Fitting an antibody Fv to ferrous iron transport protein A

The site on bacterial ferrous iron transport protein A posed a problem of mixed chemistry. Nonpolar side chains and an exposed strand edge lay among arginines and acidic residues, so a binder had to cover greasy surface without stranding polar groups. Every structure and binding effect described here was computed rather than measured.

Target sequence: MAESCKLSEVPVGRTCKVKELKVKELLKQRILDLGMVPNTEVYVLRRSPWGDPTAYLIRDTCIALRKEEGDKIIVTMN

Starting Fv: VH: QVQLQESGPGLVAPSQSLSITCTVSGFSLTDVIVNWVRQPPGKGLEWLGMIFENGIKVYNSALKSRLSISKDNSKSQVFLKMNSLHTDDTARYYCARTEYLTMDYWGQGTTLTVSS VL: DIVLTQSPASLSASVGETVTITCRASGNVDIYLAWYQQKQGKSPQLLVYSTSNLADGVPSRFSGSGSGTQYSLKINSLQPEDFGSYYCQHHGYTPTTFGGGTKLEIK

Predicted structure:
């Protein structure tokens, strides 16, 4: 069962899959270089105390994304 | 206050294994990330890997096949294990806390010499 | 992996001078660039995180700037205690990497 939402809305400790990237050119380059393409699994590792940025695990790589960046990545929940 | 202290064997022969312990105080390992970083004599810093509060580990890919990071939250200890040592692994080994994105507290480091 | 190239590798300056150390990244690191100071025989200490934010207790004579692939650490009115090595670090994704360092010597 899959529900679409923004990556930034996925709770810490949950896994999701990338559905669509709506990010700007510079962020898009960074996201694609790390292999975050449609159907890539993403695990939400931790959030800062102030909610920004959030750390995500993609395969063996951890990446920090700000809320404004995560808002532009659409995912389906596992 | 917040402290990290590394302890290790000091001198190890090539091809043997390294085990270093980071003992922490002033915070709980369930709240923070701990990193391992090394510094060869007279050289710069190399990140080895980290362990998250929930036990997830992320390693430097260049060293991943030889590294293992683990911890015991109840003993306030983080462990670094490295196999198949070379003389190039001679360095000062640090553990460092990340509460958020950067390493805000570091241990004093422990020196490892790999020599026959 | 992001490779960080610092320049200069070493630098001599007098107390009261202003110095700038640069860090060039092999790819876009966005805001995720930190600076550390390491005094002789000591552990590194965080100076700057996320490009321009001073860590607690760091004097305001330190400042960080940059974007994309070019970053700088500026030290105004150099003091005797500023002697040591300075390292930049990319902390936006793993592996987190460090520059080769800049050794600052006081004349």
């Amino acid at each position: 069962m899959a529900e679409s939402c923004k990556l930034s809305e996925v709770p810490v400790g949950r896994t999701c899959k990338v559905k669509e990237l709506k990010v700007k050119e510079l962020l898009k380059q960074r996201i694609l270089d790390l292999g975050m393409v449609p159907n890539t699994e993403v695990y939400v590792l931790r959030r800062s105390p102030w909610g920004d940025p959030t750390a995500y695990l993609i395969r063996d790589t951890c990446i920090a994304l700000r809320k404004e960046e995560g808002d532009k990545i659409i995912v389906t929940m596992n | 206050q917040v402290q990290l202290q590394e302890s290790g064997p000091g001198l190890v022969a090539p091809s043997q294994s390294l085990s270093i312990t980071c003992t922490v105080s002033g915070f709980s390992l369930t709240d923070v990330i701990v990193n391992w970083v090394r510094q060869p004599p007279g050289k710069g810093l190399e990140w080895l890997g980290m362990i998250f509060e929930n036990g997830i580990k992320v390693y430097n890919s260049a060293l991943k096949s030889r590294l293992s990071i683990s911890k015991d939250n109840s003993k306030s200890q983080v462990f670094l294990k490295m196999n198949s040592l070379h003389t190039d692994d001679t360095a000062r080994y640090y553990c460092a806390r990340t509460e958020y994105l950067t390493m805000d507290y570091w241990g004093q480091g422990t020196t490892l010499t790999v020599s026959s | 992996d992001i490779v960080l190239t610092q320049s200069p590798a070493s630098l001599s300056a007098s107390v009261g001078e202003t110095v700038t150390i640069t860090c060039r990244a092999s790819g876009n690191v966005d805001i995720y660039l930190a600076w550390y100071q390491q005094k002789q025989g000591k552990s590194p200490q965080l100076l700057v995180y996320s490009t321009s934010n001073l860590a607690d207790g760091v004097p305001s004579r330190f400042s960080g700037s940059g974007s994309g692939t070019q970053y700088s650490l500026k030290i105004n009115s150099l003091q005797p205690e500023d002697f040591g090595s300075y390292y930049c670090q990319h902390h936006g994704y793993t592996p987190t990497t460090f520059g080769g360092g800049t050794k600052l010597e006081i004349k």

Numbering runs sequentially along each chain. Binder residues are marked heavy or light, and unmarked residues belong to the target. The starting Fv served as the first running best.

Relative to the running best, light T94V was predicted to bind far worse. This CDR-L3 threonine had paired its backbone with C62 and also hydrogen-bonded to that residue's backbone through its side chain. With valine, the complex could not be modelled reliably. Since valine has nearly the same shape but no hydroxyl, the polar contact probably mattered.

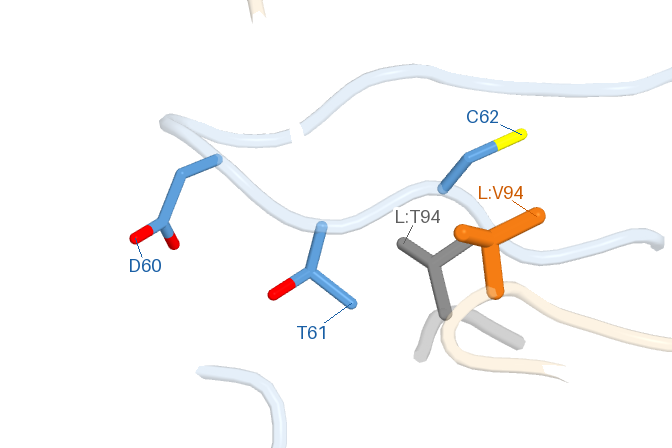
Light T94V beside target D60, T61 and C62, with the old side chain gray, the new one orange and target residues blue. Throughout, dashed lines are the polar contacts of just the one model drawn; the text counts only contacts that most of the models share.

Heavy D31K was likely a wash for predicted binding. In CDR-H1, the aspartate had made a backbone hydrogen bond to R46, which lysine only grazed. Tolerance of a charge reversal suggested a peripheral position.

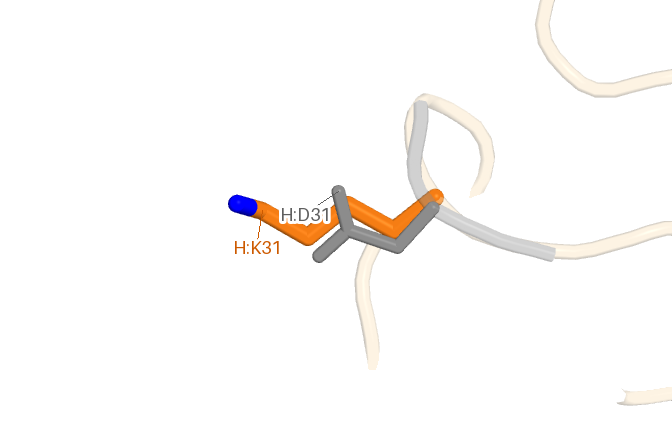
Heavy D31K, with no target residue near enough to be drawn.

Heavy E99I moved predicted binding in neither direction. This CDR-H3 position exchanged a backbone hydrogen bond to R46 for nonpolar contact with P49, apparently an even trade.

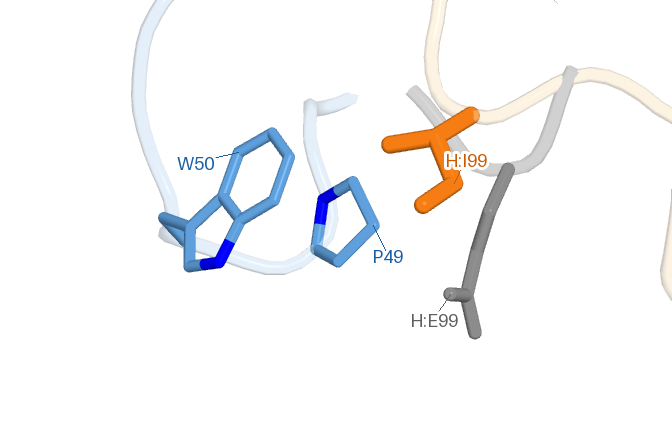
Heavy E99I near target P49 and W50.

Against the running best, heavy E53W + heavy I56N + heavy Y100T + light G92D was predicted to bind far worse. In CDR-H2, heavy E53 had formed a salt bridge with R46 and heavy I56 had covered Y43 and L45. Heavy Y100 in CDR-H3 had rested on S48 and P49, while light G92 in CDR-L3 paired backbones with A64. No dependable pose emerged, and the damage could not be assigned to one edit.

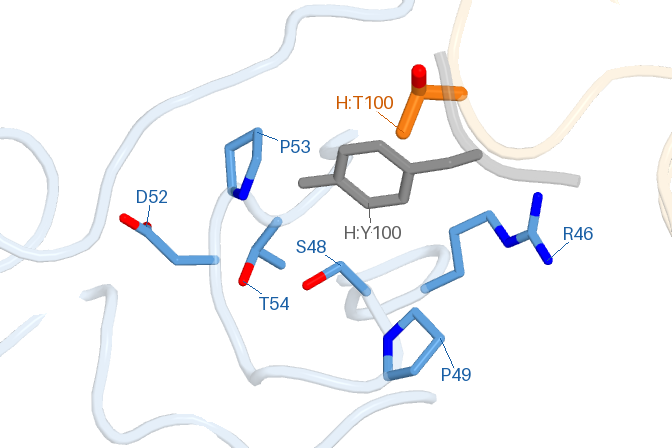
Heavy Y100T near target R46, S48 and P49, with the variant laid onto the earlier design's pose.

Heavy F52Y + heavy Y100M + light D30Q + light Y32F was a predicted setback. Heavy F52 in CDR-H2 had lain against L45 and C62. In CDR-L1, light D30 had formed salt bridges with R30 and R66 despite the nearby like charge of E69, and light Y32 had touched R30 and A64. Glutamine removed that charge, but the uncertain pose left each edit's share unknown.

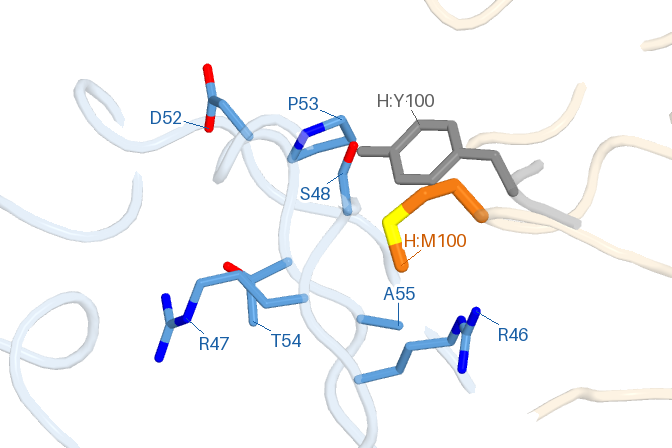
Heavy Y100M near target R46, S48 and P53.

Heavy F52Y alone sent predicted binding steeply downward, with no trustworthy pose. Tyrosine added only a hydroxyl to the ring that had covered L45 and C62, so this nonpolar patch may have offered it neither room nor a hydrogen-bonding partner.

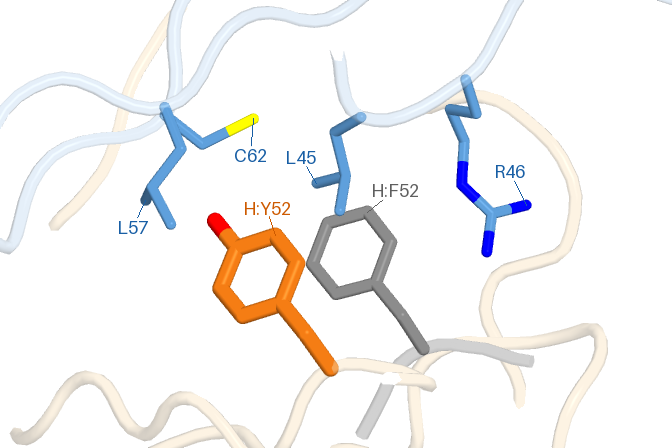
Heavy F52Y among target L45, R46, L57 and C62.

Compared with the running best, heavy F52L was expected to bind worse, and its placement was also uncertain. Leucine kept the nonpolar character but lacked the broad, flat ring. Together with the tyrosine result, this suggested that the patch needed phenylalanine's shape as well as its hydrophobicity.

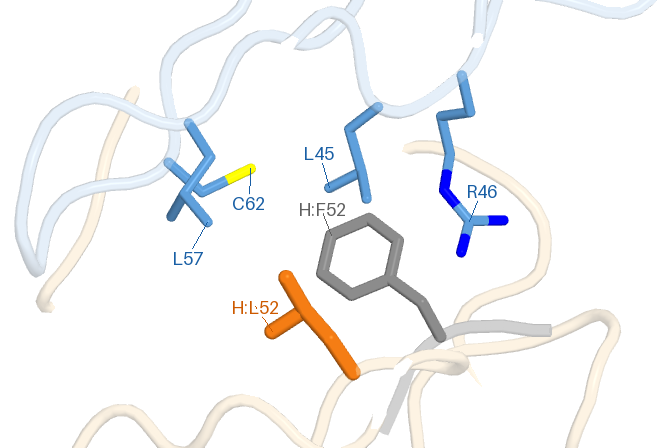
Heavy F52L among target L45, R46, L57 and C62.

Heavy I56K + heavy V58K + light N28Y + light Y93R was a large predicted setback. Heavy V58 in CDR-H2 had only brushed L57, D60 and C62, as light N28 in CDR-L1 had L26. Heavy I56 and light Y93, the latter against L34 and I63, had made firmer hydrophobic contacts. Placing charges on such surfaces may have been costly, although no edit was isolated and no reliable pose resulted.

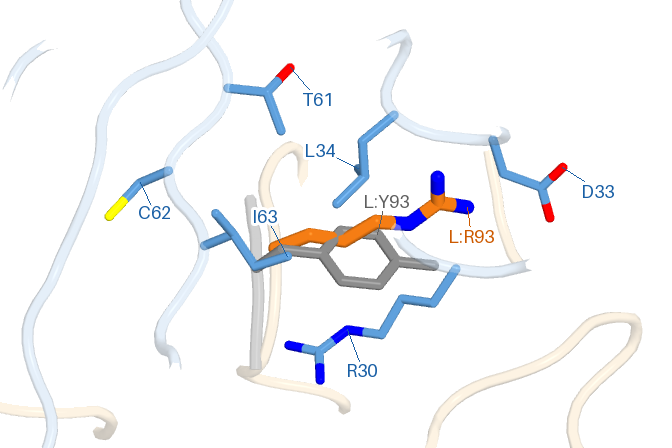
Light Y93R near target R30, L34 and I63.

For heavy D31N + heavy F52G + light Y32F + light T94S, the predicted direction was sharply downward, without a credible pose. Glycine removed the ring over L45 and C62, a plausible cause given the earlier edits there. Serine kept a hydroxyl at light position 94, but its effect could not be separated from the rest.

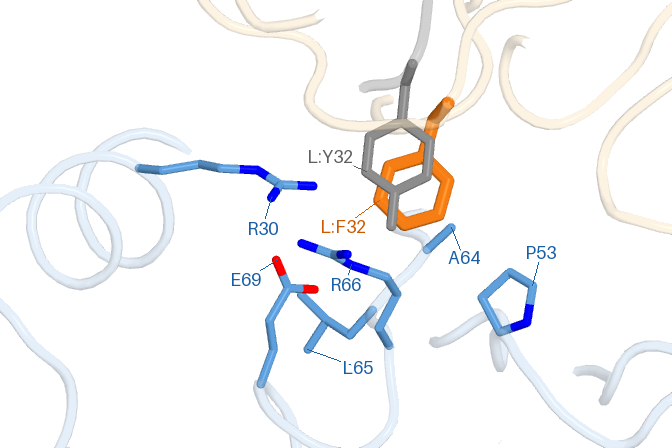
Light Y32F near target R30, A64 and R66.

Light Y32E was predicted to bind about as well as the running best. Glutamate gave up the ring's contacts with R30 and A64 for a salt bridge to R66, while heavy E99 gained contact with P49 and heavy Y100 with A55 and A64. Losses and gains appeared to cancel.

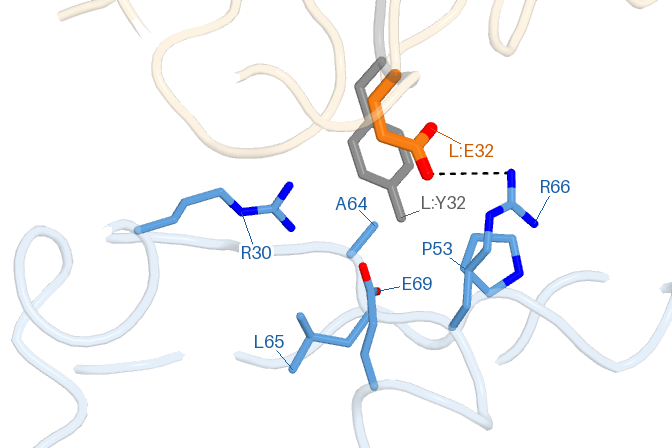
Light Y32E near target R30, A64 and R66.

Heavy E99R was probably a wash in the model. Arginine hardly reached R46, where glutamate had made a backbone hydrogen bond, and heavy Y100 slipped off S48. Acidic, nonpolar and basic residues had now fared alike here, implying that the side chain contributed little.

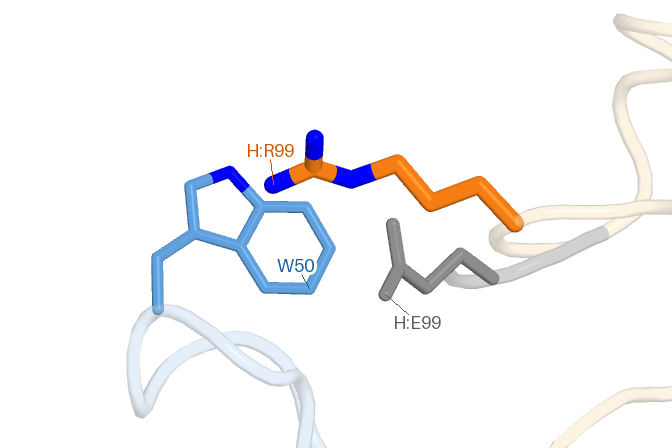
Heavy E99R near target W50.

Heavy T98P left predicted binding about level. Neither residue at this CDR-H3 position touched the target consistently. The neighboring heavy E99 lost its backbone hydrogen bond to R46, which again seemed dispensable.

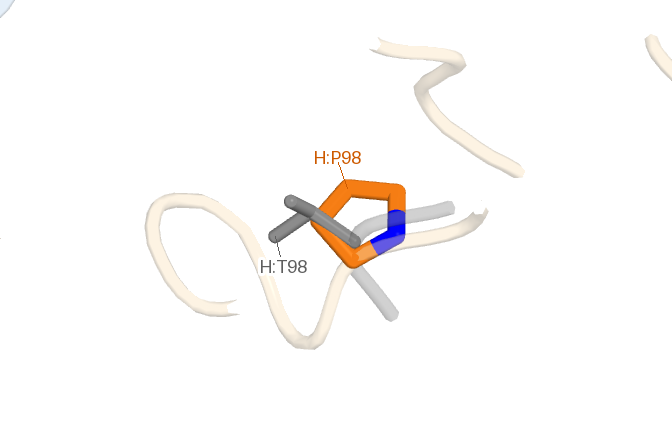
Heavy T98P, with no target residue within drawing range.

Relative to the running best, light Y93I was predicted to bind better. Isoleucine kept the CDR-L3 contacts with L34 and I63 and added T61, while heavy Y100 gained a backbone hydrogen bond to R46. A compact, branched side chain probably fitted this aliphatic patch better than a phenol. The edit was carried forward.

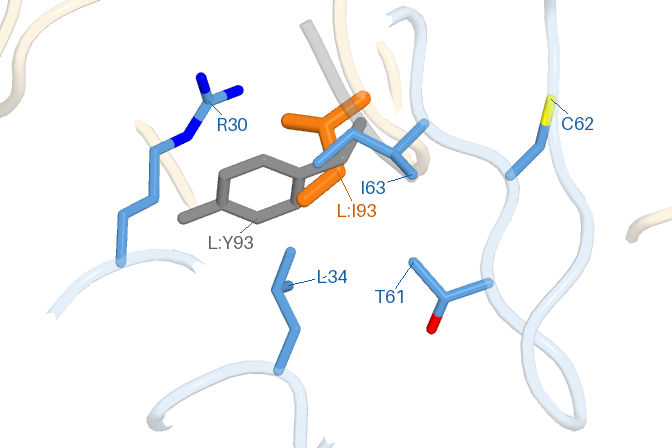
Light Y93I among target L34, T61 and I63.

Light G92D was likely a setback for computed binding. Aspartate preserved the backbone pairing with A64 and gained a salt bridge to R30, but heavy Y100 lost its bond to R46. The contacts did not clearly explain the decline, though the cost of stripping water from a carboxylate may have outweighed the new ion pair.

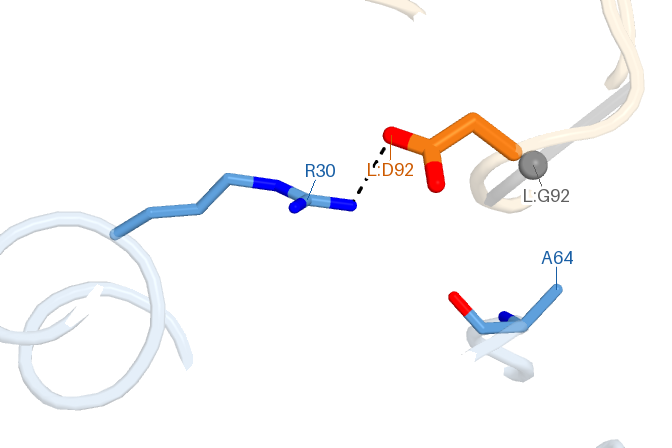
Light G92D beside target R30 and A64.

Heavy Y100G moved predicted binding upward and joined light Y93I in the running best. Glycine kept the backbone hydrogen bond to R46 but gave up contact with P49, and light Y32 lost contact with P53. These losses could not account for the gain; removing the ring may have relieved crowding against the target's loop.

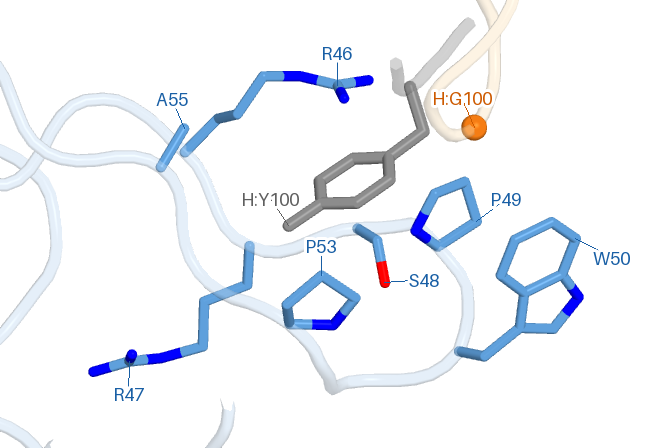
Heavy Y100G near target R46, P49 and P53.

Against the running best, heavy N54R was expected to bind about equally. The CDR-H2 asparagine had hydrogen-bonded to Y43, whereas arginine only skimmed V12 and G13. That bond, at the rim of the site, seemed to be worth little.

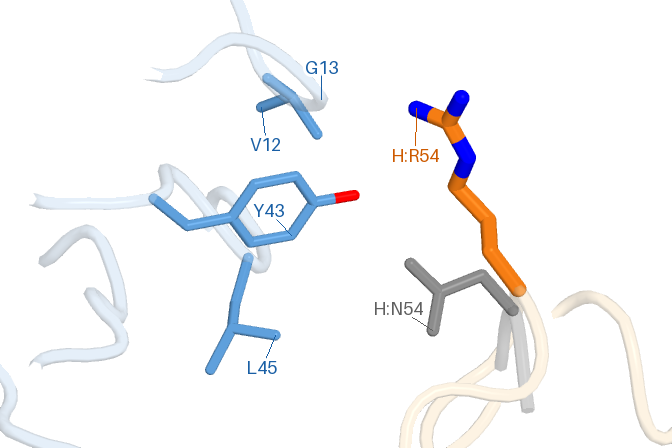
Heavy N54R near target V12, G13 and Y43.

Heavy T102G + light Y32F + light H91D + light G92L was a predicted improvement, and all four edits were kept. Light F32 extended the tyrosine's contact with A64 to P53 and L65. Light L92 retained the backbone pairing with A64 and reached L34, so this position evidently had room for a side chain. Light D91 in CDR-L3 merely grazed A64, and heavy position 102 in CDR-H3 still made no steady contact. Elsewhere, light N28 met R30 and framework light Y49 met W50, while the heavy G100 bond to R46 and the light D30 salt bridge to R30 disappeared. Wider nonpolar coverage plausibly paid for these losses, but no single edit could be credited.

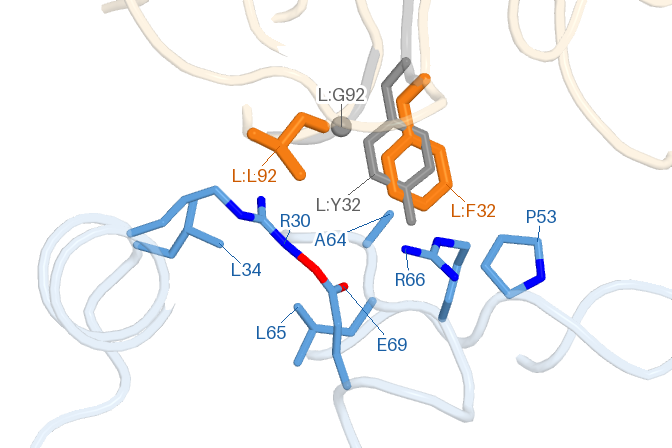
Light Y32F + light G92L near target L34, P53, A64 and L65.

The best design overall thus carried heavy Y100G + heavy T102G + light Y32F + light H91D + light G92L + light Y93I. It was predicted to bind far better than the starting Fv, with moderate confidence in its modelled interface.

Final Fv: VH: QVQLQESGPGLVAPSQSLSITCTVSGFSLTDVIVNWVRQPPGKGLEWLGMIFENGIKVYNSALKSRLSISKDNSKSQVFLKMNSLHTDDTARYYCARTEGLGMDYWGQGTTLTVSS VL: DIVLTQSPASLSASVGETVTITCRASGNVDIFLAWYQQKQGKSPQLLVYSTSNLADGVPSRFSGSGSGTQYSLKINSLQPEDFGSYYCQHDLITPTTFGGGTKLEIK

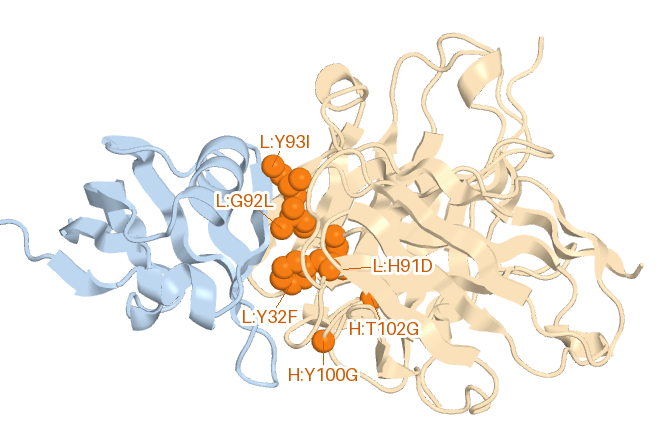
The final complex, with the target pale blue, the binder pale orange and side chains that differ from the start as orange spheres.

The predictions favored a binder that paired CDR-L3 with the backbone of C62 and A64 and covered the surrounding nonpolar surface. The clearest preferences were for the hydroxyl-bearing threonine at light 94, phenylalanine at heavy 52 over L45, isoleucine at light 93 against L34 and I63, and glycine rather than tyrosine at heavy 100. Light F32 and light L92 were supported only as part of a group. Heavy I56 on Y43 and L45 persisted, as did the salt bridges from heavy E53 to R46, heavy K64 to D60 and light D30 to R66, but none was tested alone. Heavy positions 31, 54, 98 and 99 tolerated the edits tried. The predictions argued against valine at light 94, tyrosine or leucine at heavy 52 and aspartate at light 92, and neither single edit that added a salt bridge improved modelled binding.